# Fitting a minibinder to a DNA-binding protein

A tyrosine stands on a strand of the target, a DNA-binding protein, offering both an aromatic ring and a hydroxyl group. Neighbouring strands, loops and a stretch of helix complete the site.

The target, possibly one domain of the full protein: MATQAFDRTPQAPAESPDNKPYFDGCREGKLILGKCKDTGKVFHYPRHVSPFTLSNNVEFVEAKGTGEIYSWSVARGKEPFCVAYVKLDEGPIMLTNIIECDLDALACGQKVKVKFRATEGDGAPVPMFVLA

The starting binder, 65 residues long: GFSKDELEDLFIGLQQAIIYAEQNEGSYDEEDLRRMHRGLLSVLRLMYEAGFKDPEHQFLPFDLQ

Every structure and outcome here reflects a computer model's view of the interface, and none is a laboratory measurement. Each mutant is made from the baseline, the best design so far, and compared with it. Residues belong to the binder unless assigned to the target.

## Helix 2 and the loops

Tyr48 rests against target Ala75 and Phe81. Does Y48E make the binder stick better?

No, predicted binding worsens, and the mutant cannot be placed reliably. Glutamate probably suits this nonpolar patch less well than a ring does.

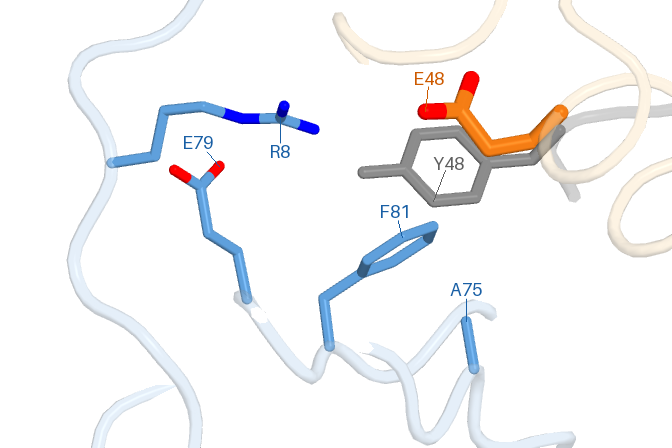
Y48E near target Arg8, Ala75 and Phe81, with the old side chain gray, the new one orange and target residues blue. The close-ups each come from a single predicted structure, whose polar contacts are dashed; the description keeps to bonds found in a majority of the models.

Leu40 lies against target Tyr85. Can L40E out-bind the baseline?

No, it is predicted to fall short, with no dependable placement. Burying a negative charge beside the ring may be costly.

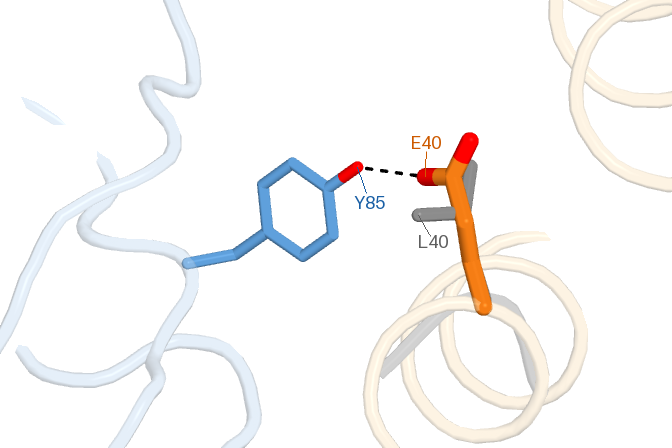
L40E beside target Tyr85.

In the loops, Glu25 grazes target Lys41, while Pro61 sits against target Tyr45 and Leu95. Is E25D+P61I a stronger or weaker binder?

Weaker, by prediction. Its position is uncertain, and neither edit can be singled out.

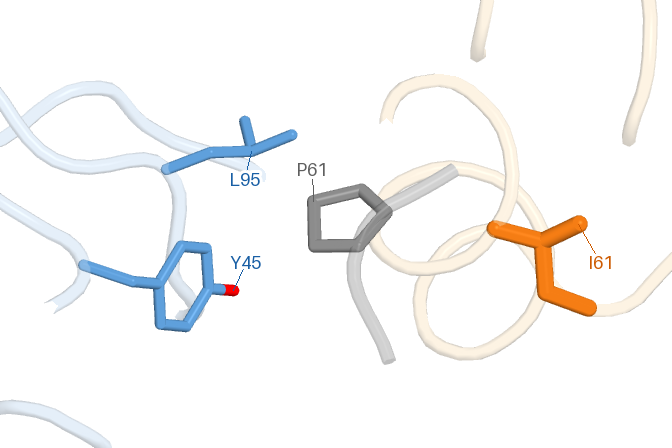
P61I near target Tyr45 and Leu95, with the mutant overlaid on the earlier design.

Does Y48W, which enlarges the ring touching target Ala75 and Phe81, improve binding?

No, computed binding stays roughly where it was, and the baseline keeps tyrosine. Trp48 still meets target Phe81, suggesting that an aromatic face is what glutamate lacks here.

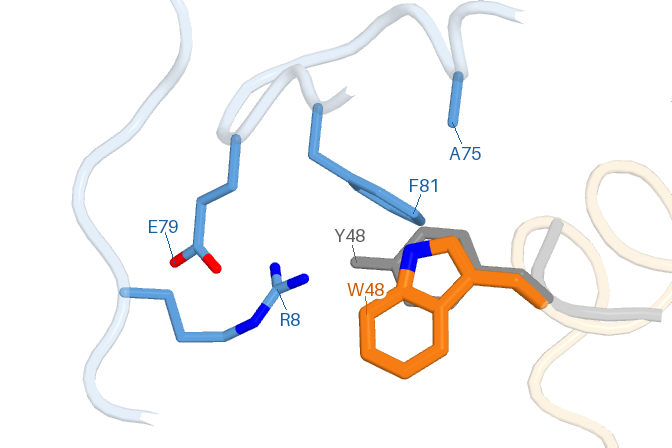
Y48W near target Arg8, Ala75 and Phe81.

Glu25 skims target Lys41, and Leu44 in helix 2 contacts target Leu95. Can E25K+L44F beat the baseline?

No, it falls short in the prediction and finds no convincing fit. Repulsion between lysines or crowding by phenylalanine could be responsible.

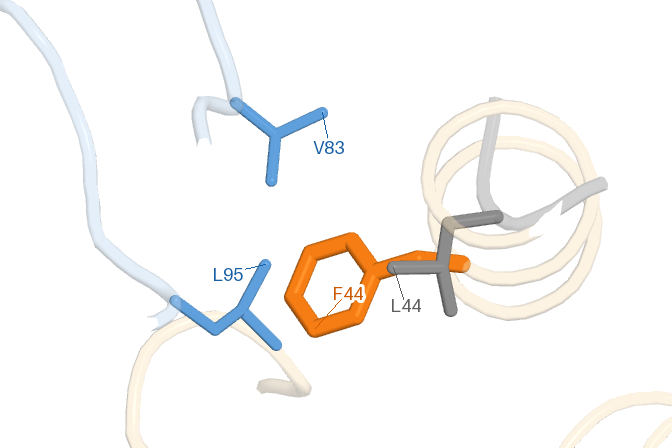
L44F beside target Val83 and Leu95.

Glu25 and helix 2's Leu33 only brush target Lys41 and Tyr70, respectively. Is E25A+L33I stronger or weaker?

It is modelled as weaker, without a trustworthy placement. Such faint contacts do not explain the loss.

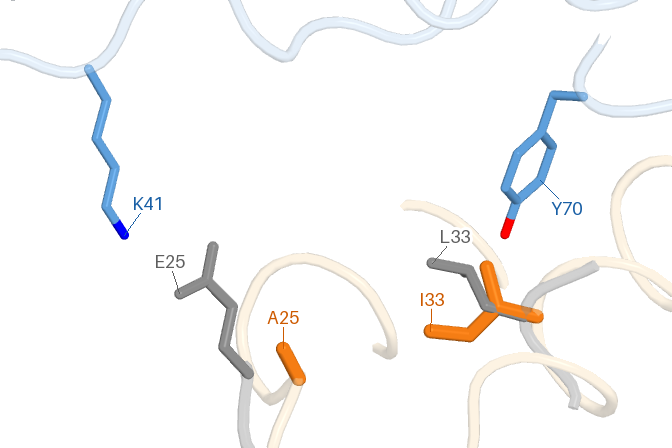
E25A+L33I with target Lys41 and Tyr70.

On helix 2, His37 touches target Tyr70, Tyr85 and Ile93, while Arg45 hydrogen-bonds to target Ser73 and touches target Ala75. Does H37I+R45L help the binder stick?

Yes, predicted binding improves, and both edits enter the baseline. Ile37 meets target Tyr70, Ser71 and Tyr85, and Leu45 covers target Ser73, Val74, Ala75, Phe81 and Val83. The binder shifts, bringing Leu14 and Ile18 onto target Tyr85 but drawing Leu44 off target Leu95. Nonpolar side chains plausibly suit this largely hydrophobic face, though this mutant cannot divide the credit.

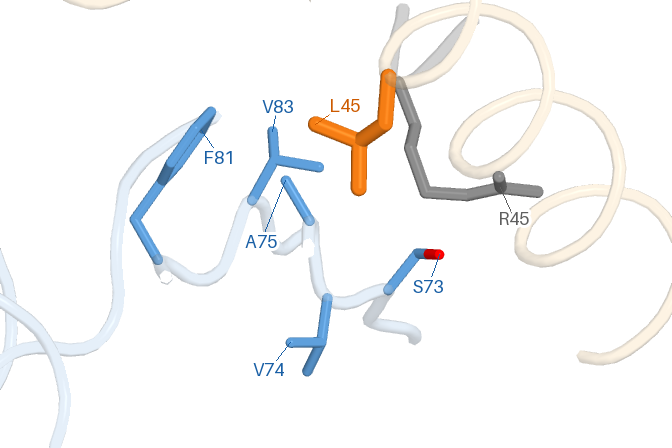
R45L among target Ser73, Val74, Ala75, Phe81 and Val83.

## The helices along the target's strands

Arg38 in helix 2 leans on target Trp72 and hydrogen-bonds to that residue's backbone, while its own backbone bonds to target Ser71. Can R38Y out-bind the baseline?

No, it is predicted to fall far short, and its placement is unresolved. A rigid ring probably cannot reproduce arginine's reach to the backbone.

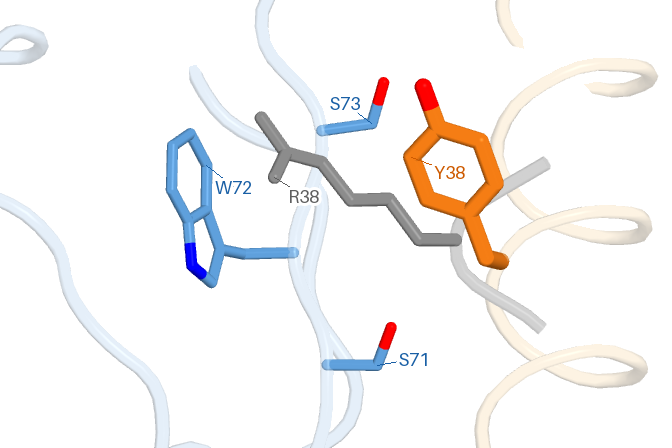
R38Y beside target Ser71, Trp72 and Ser73.

Glu22 in helix 1 lies against target Pro92 and Ile93, hydrogen-bonding to the latter's backbone. Is E22R stronger or weaker?

Weaker, as computed. Arg22 only grazes target Ile93, and the binder moves, gaining contact with target Leu95 while Leu14 and Ile18 leave target Tyr85. Losing the backbone bond may loosen helix 1.

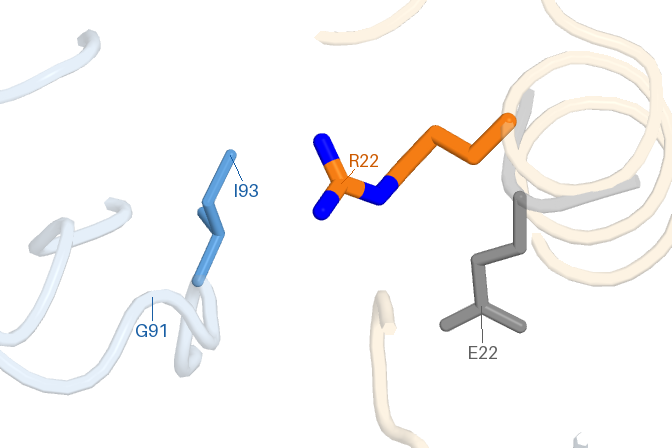
E22R near target Gly91 and Ile93, with the old binder overlaid on the new placement.

In the current baseline, Leu40 has no consistent partner on the target. Does L40H make the binder stick better?

Yes, predicted binding improves greatly, and His40 joins the baseline. It hydrogen-bonds to target Tyr85, and the binder resettles with Gln23 against target Pro51 and Phe52, although Glu25 loses a salt bridge to target Lys87. Histidine can probably engage the tyrosine hydroxyl without the charge that glutamate brings.

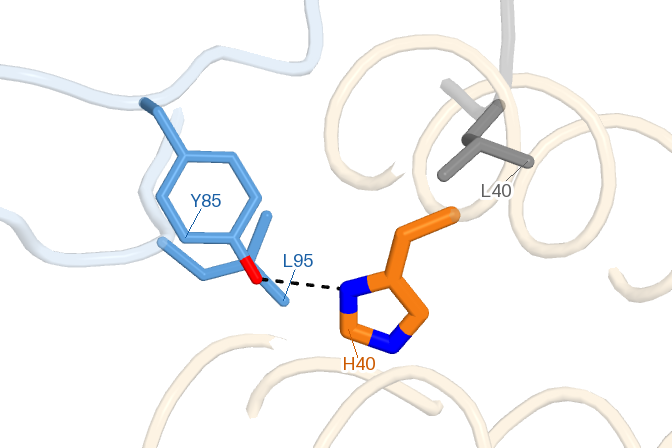
L40H near target Tyr85 and Leu95.

## The tail loop and the helix faces

Pro61 rests on target Tyr45, and Leu64 brushes target Arg47. Can P61F+L64F beat the baseline?

No, its predicted binding falls far short. Neither phenylalanine finds a lasting contact, and in the shifted binder Lys53 and Asp54 lose their packing against target Gln11 and Pro10, respectively. The tail seems to be dislodged.

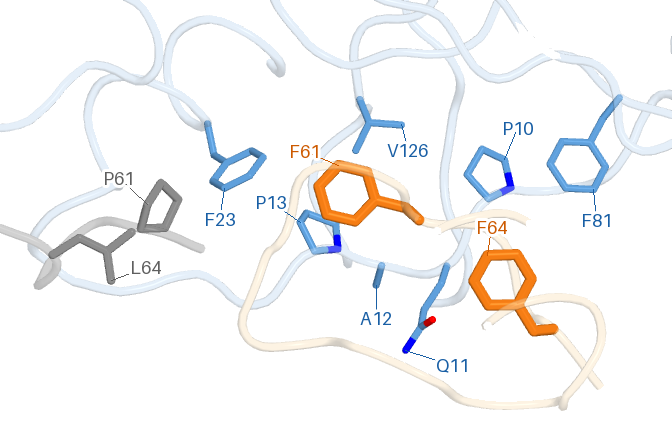
P61F+L64F near target Pro10 to Pro13, Phe23, Phe81 and Val126, with the old binder overlaid on the new placement.

Ile37 touches target Tyr70 and Tyr85. Is I37H, which restores the starting residue, stronger or weaker?

Weaker, in the model. His37 touches both tyrosines and target Ile93, but the binder shifts, and Phe11, Ile18 and Glu22 in helix 1 lose contacts. Isoleucine thus helps in its own right in this baseline, perhaps by seating both helices better.

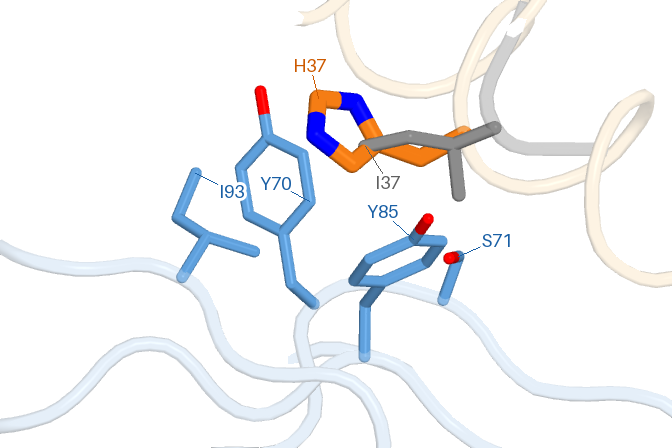
I37H among target Tyr70, Ser71, Tyr85 and Ile93.

Asp54 in the tail forms a salt bridge with target Arg8, touches target Pro10 and Gln11, and hydrogen-bonds to the latter's backbone. Does D54K improve binding?

No, predicted binding is far worse, and no reliable arrangement emerges. Reversing the charge likely turns attraction to the arginine into repulsion.

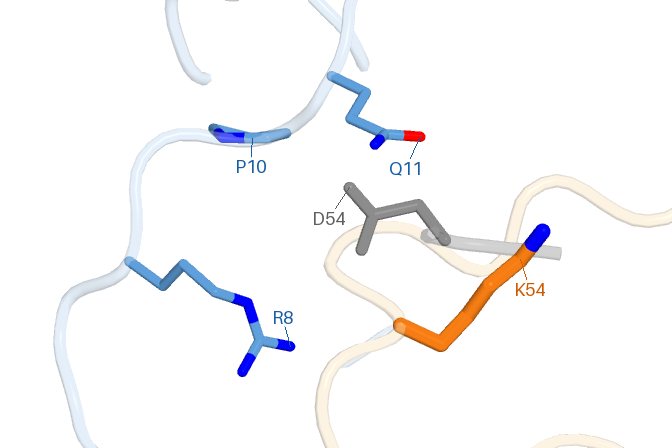
D54K beside target Arg8, Pro10 and Gln11.

Glu22 still holds target Pro92 and Ile93, and the tail's Gln58 hydrogen-bonds to the backbone of target Ala12. Can E22R+Q58E out-bind the baseline?

No, the prediction is a tie, so neither edit is kept. Arg22 touches target Ile93 and bonds to the backbone of target Gly91, while Glu58 skims target Gln11. That replacement bond may explain why arginine is tolerated now, but both the baseline and the accompanying edit differ from before.

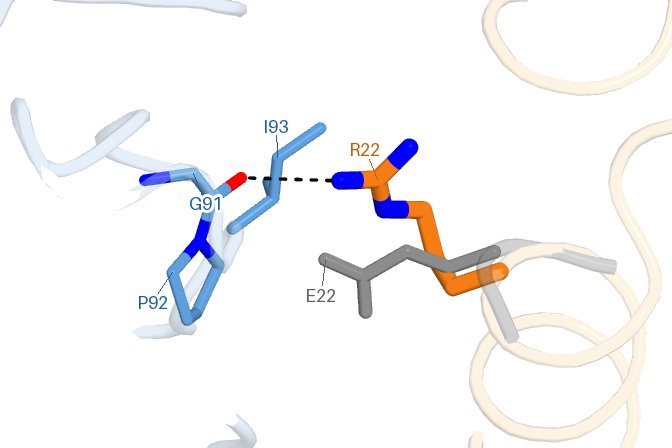
E22R beside target Gly91, Pro92 and Ile93.

Is P61F alone, replacing the proline that rests on target Tyr45, stronger or weaker?

Far weaker, by prediction, even with Leu64 intact. The binder shifts, Phe61 merely brushes target Gln11, and Tyr48 loses a hydrogen bond to target Arg8. Proline's compact, rigid ring may shape the tail, which would fit the loss with isoleucine too.

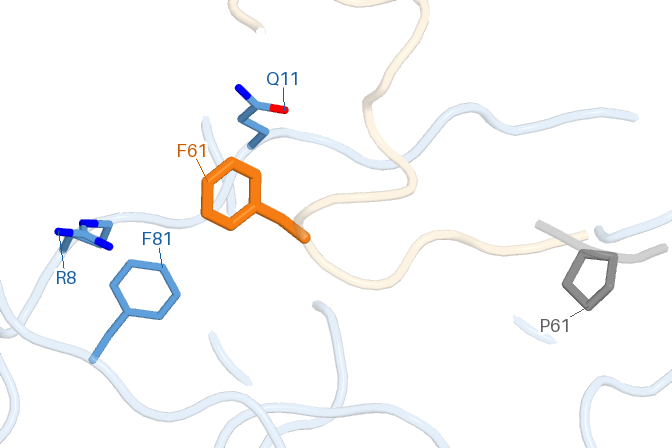
P61F near target Arg8, Gln11 and Phe81, with the old binder overlaid on the new placement.

## Helix 2 around target Tyr70

Arg34 lies along target Tyr70 and hydrogen-bonds to its backbone. Does R34A make the binder stick better?

No, computed binding is much worse. Ala34 scarcely reaches the tyrosine, and farther away Tyr48 and Glu56 lose hydrogen bonds to target Arg8 and Asn97, respectively. The long arginine probably anchors the helix.

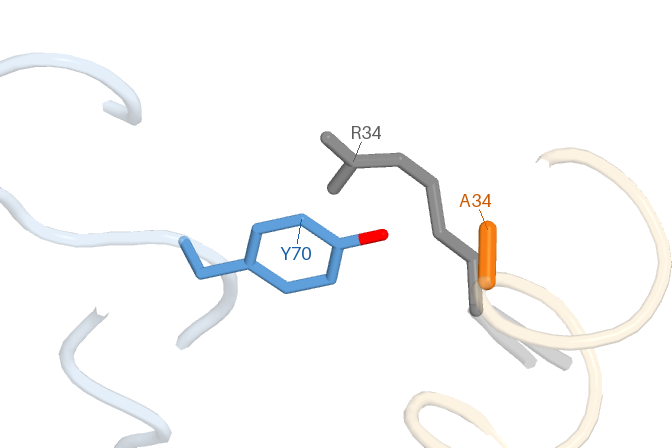
R34A beside target Tyr70.

Leu33 grazes target Tyr70, while Leu41 nestles among target Ser71 to Ser73 and Val83 to Tyr85. Can L33Y+L41Y beat the baseline?

No, it is predicted to fall far short. The binder docks differently, with Tyr41 on target Phe43, Pro51 and Phe52, and Tyr33 faintly touching target Asp18 and Val49. Tyrosine may be too bulky for Leu41's niche, though neither edit is tested alone.

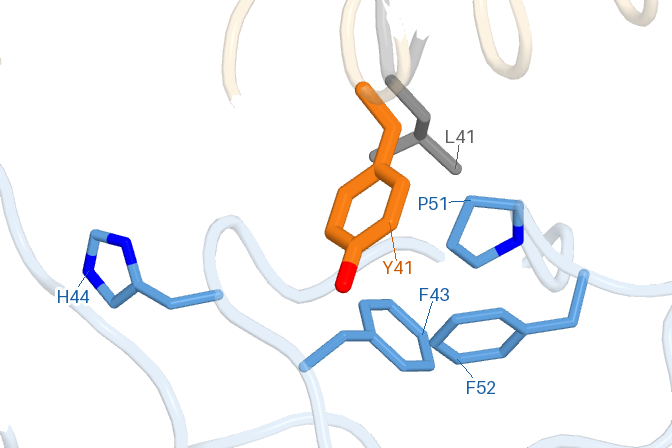
L41Y near target Phe43, His44, Pro51 and Phe52, with the old binder overlaid on the new placement.

## The whole interface

The best design carries H37I+L40H+R45L and is predicted to bind far better than the start, with a confidently modelled interface.

Its sequence: GFSKDELEDLFIGLQQAIIYAEQNEGSYDEEDLRRMIRGHLSVLLLMYEAGFKDPEHQFLPFDLQ

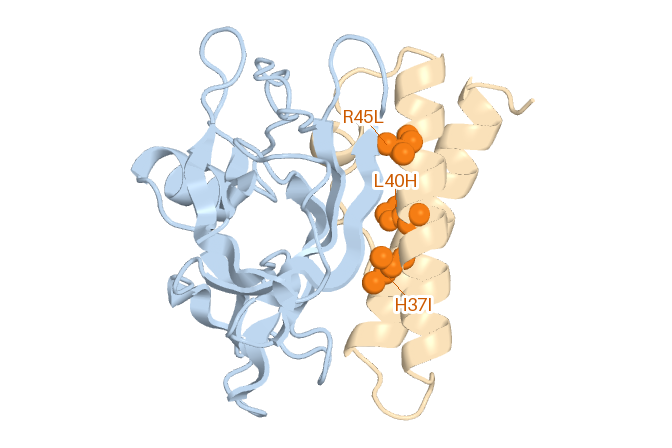
The final complex, with the target pale blue, the binder pale orange and side chains that differ from the start as orange spheres.

The predictions favor a nonpolar helix face against the target's strands: isoleucine at 37, leucines at 41, 44 and 45, and an aromatic ring at 48. Support for those leucines comes only from contacts and paired edits. Within this face, they favor histidine at 40 as a hydrogen-bond partner for target Tyr85.

Around that core, they favor Arg34 and Arg38, which can reach the target's backbone, a negative charge at 54 facing target Arg8, and Pro61 against target Tyr45. Position 22 appears to need a side chain that bonds to the target's backbone. They disfavor glutamate at 40 or 48, lysine at 54, alanine at 34, and aromatic rings at 38, 61 and probably 41.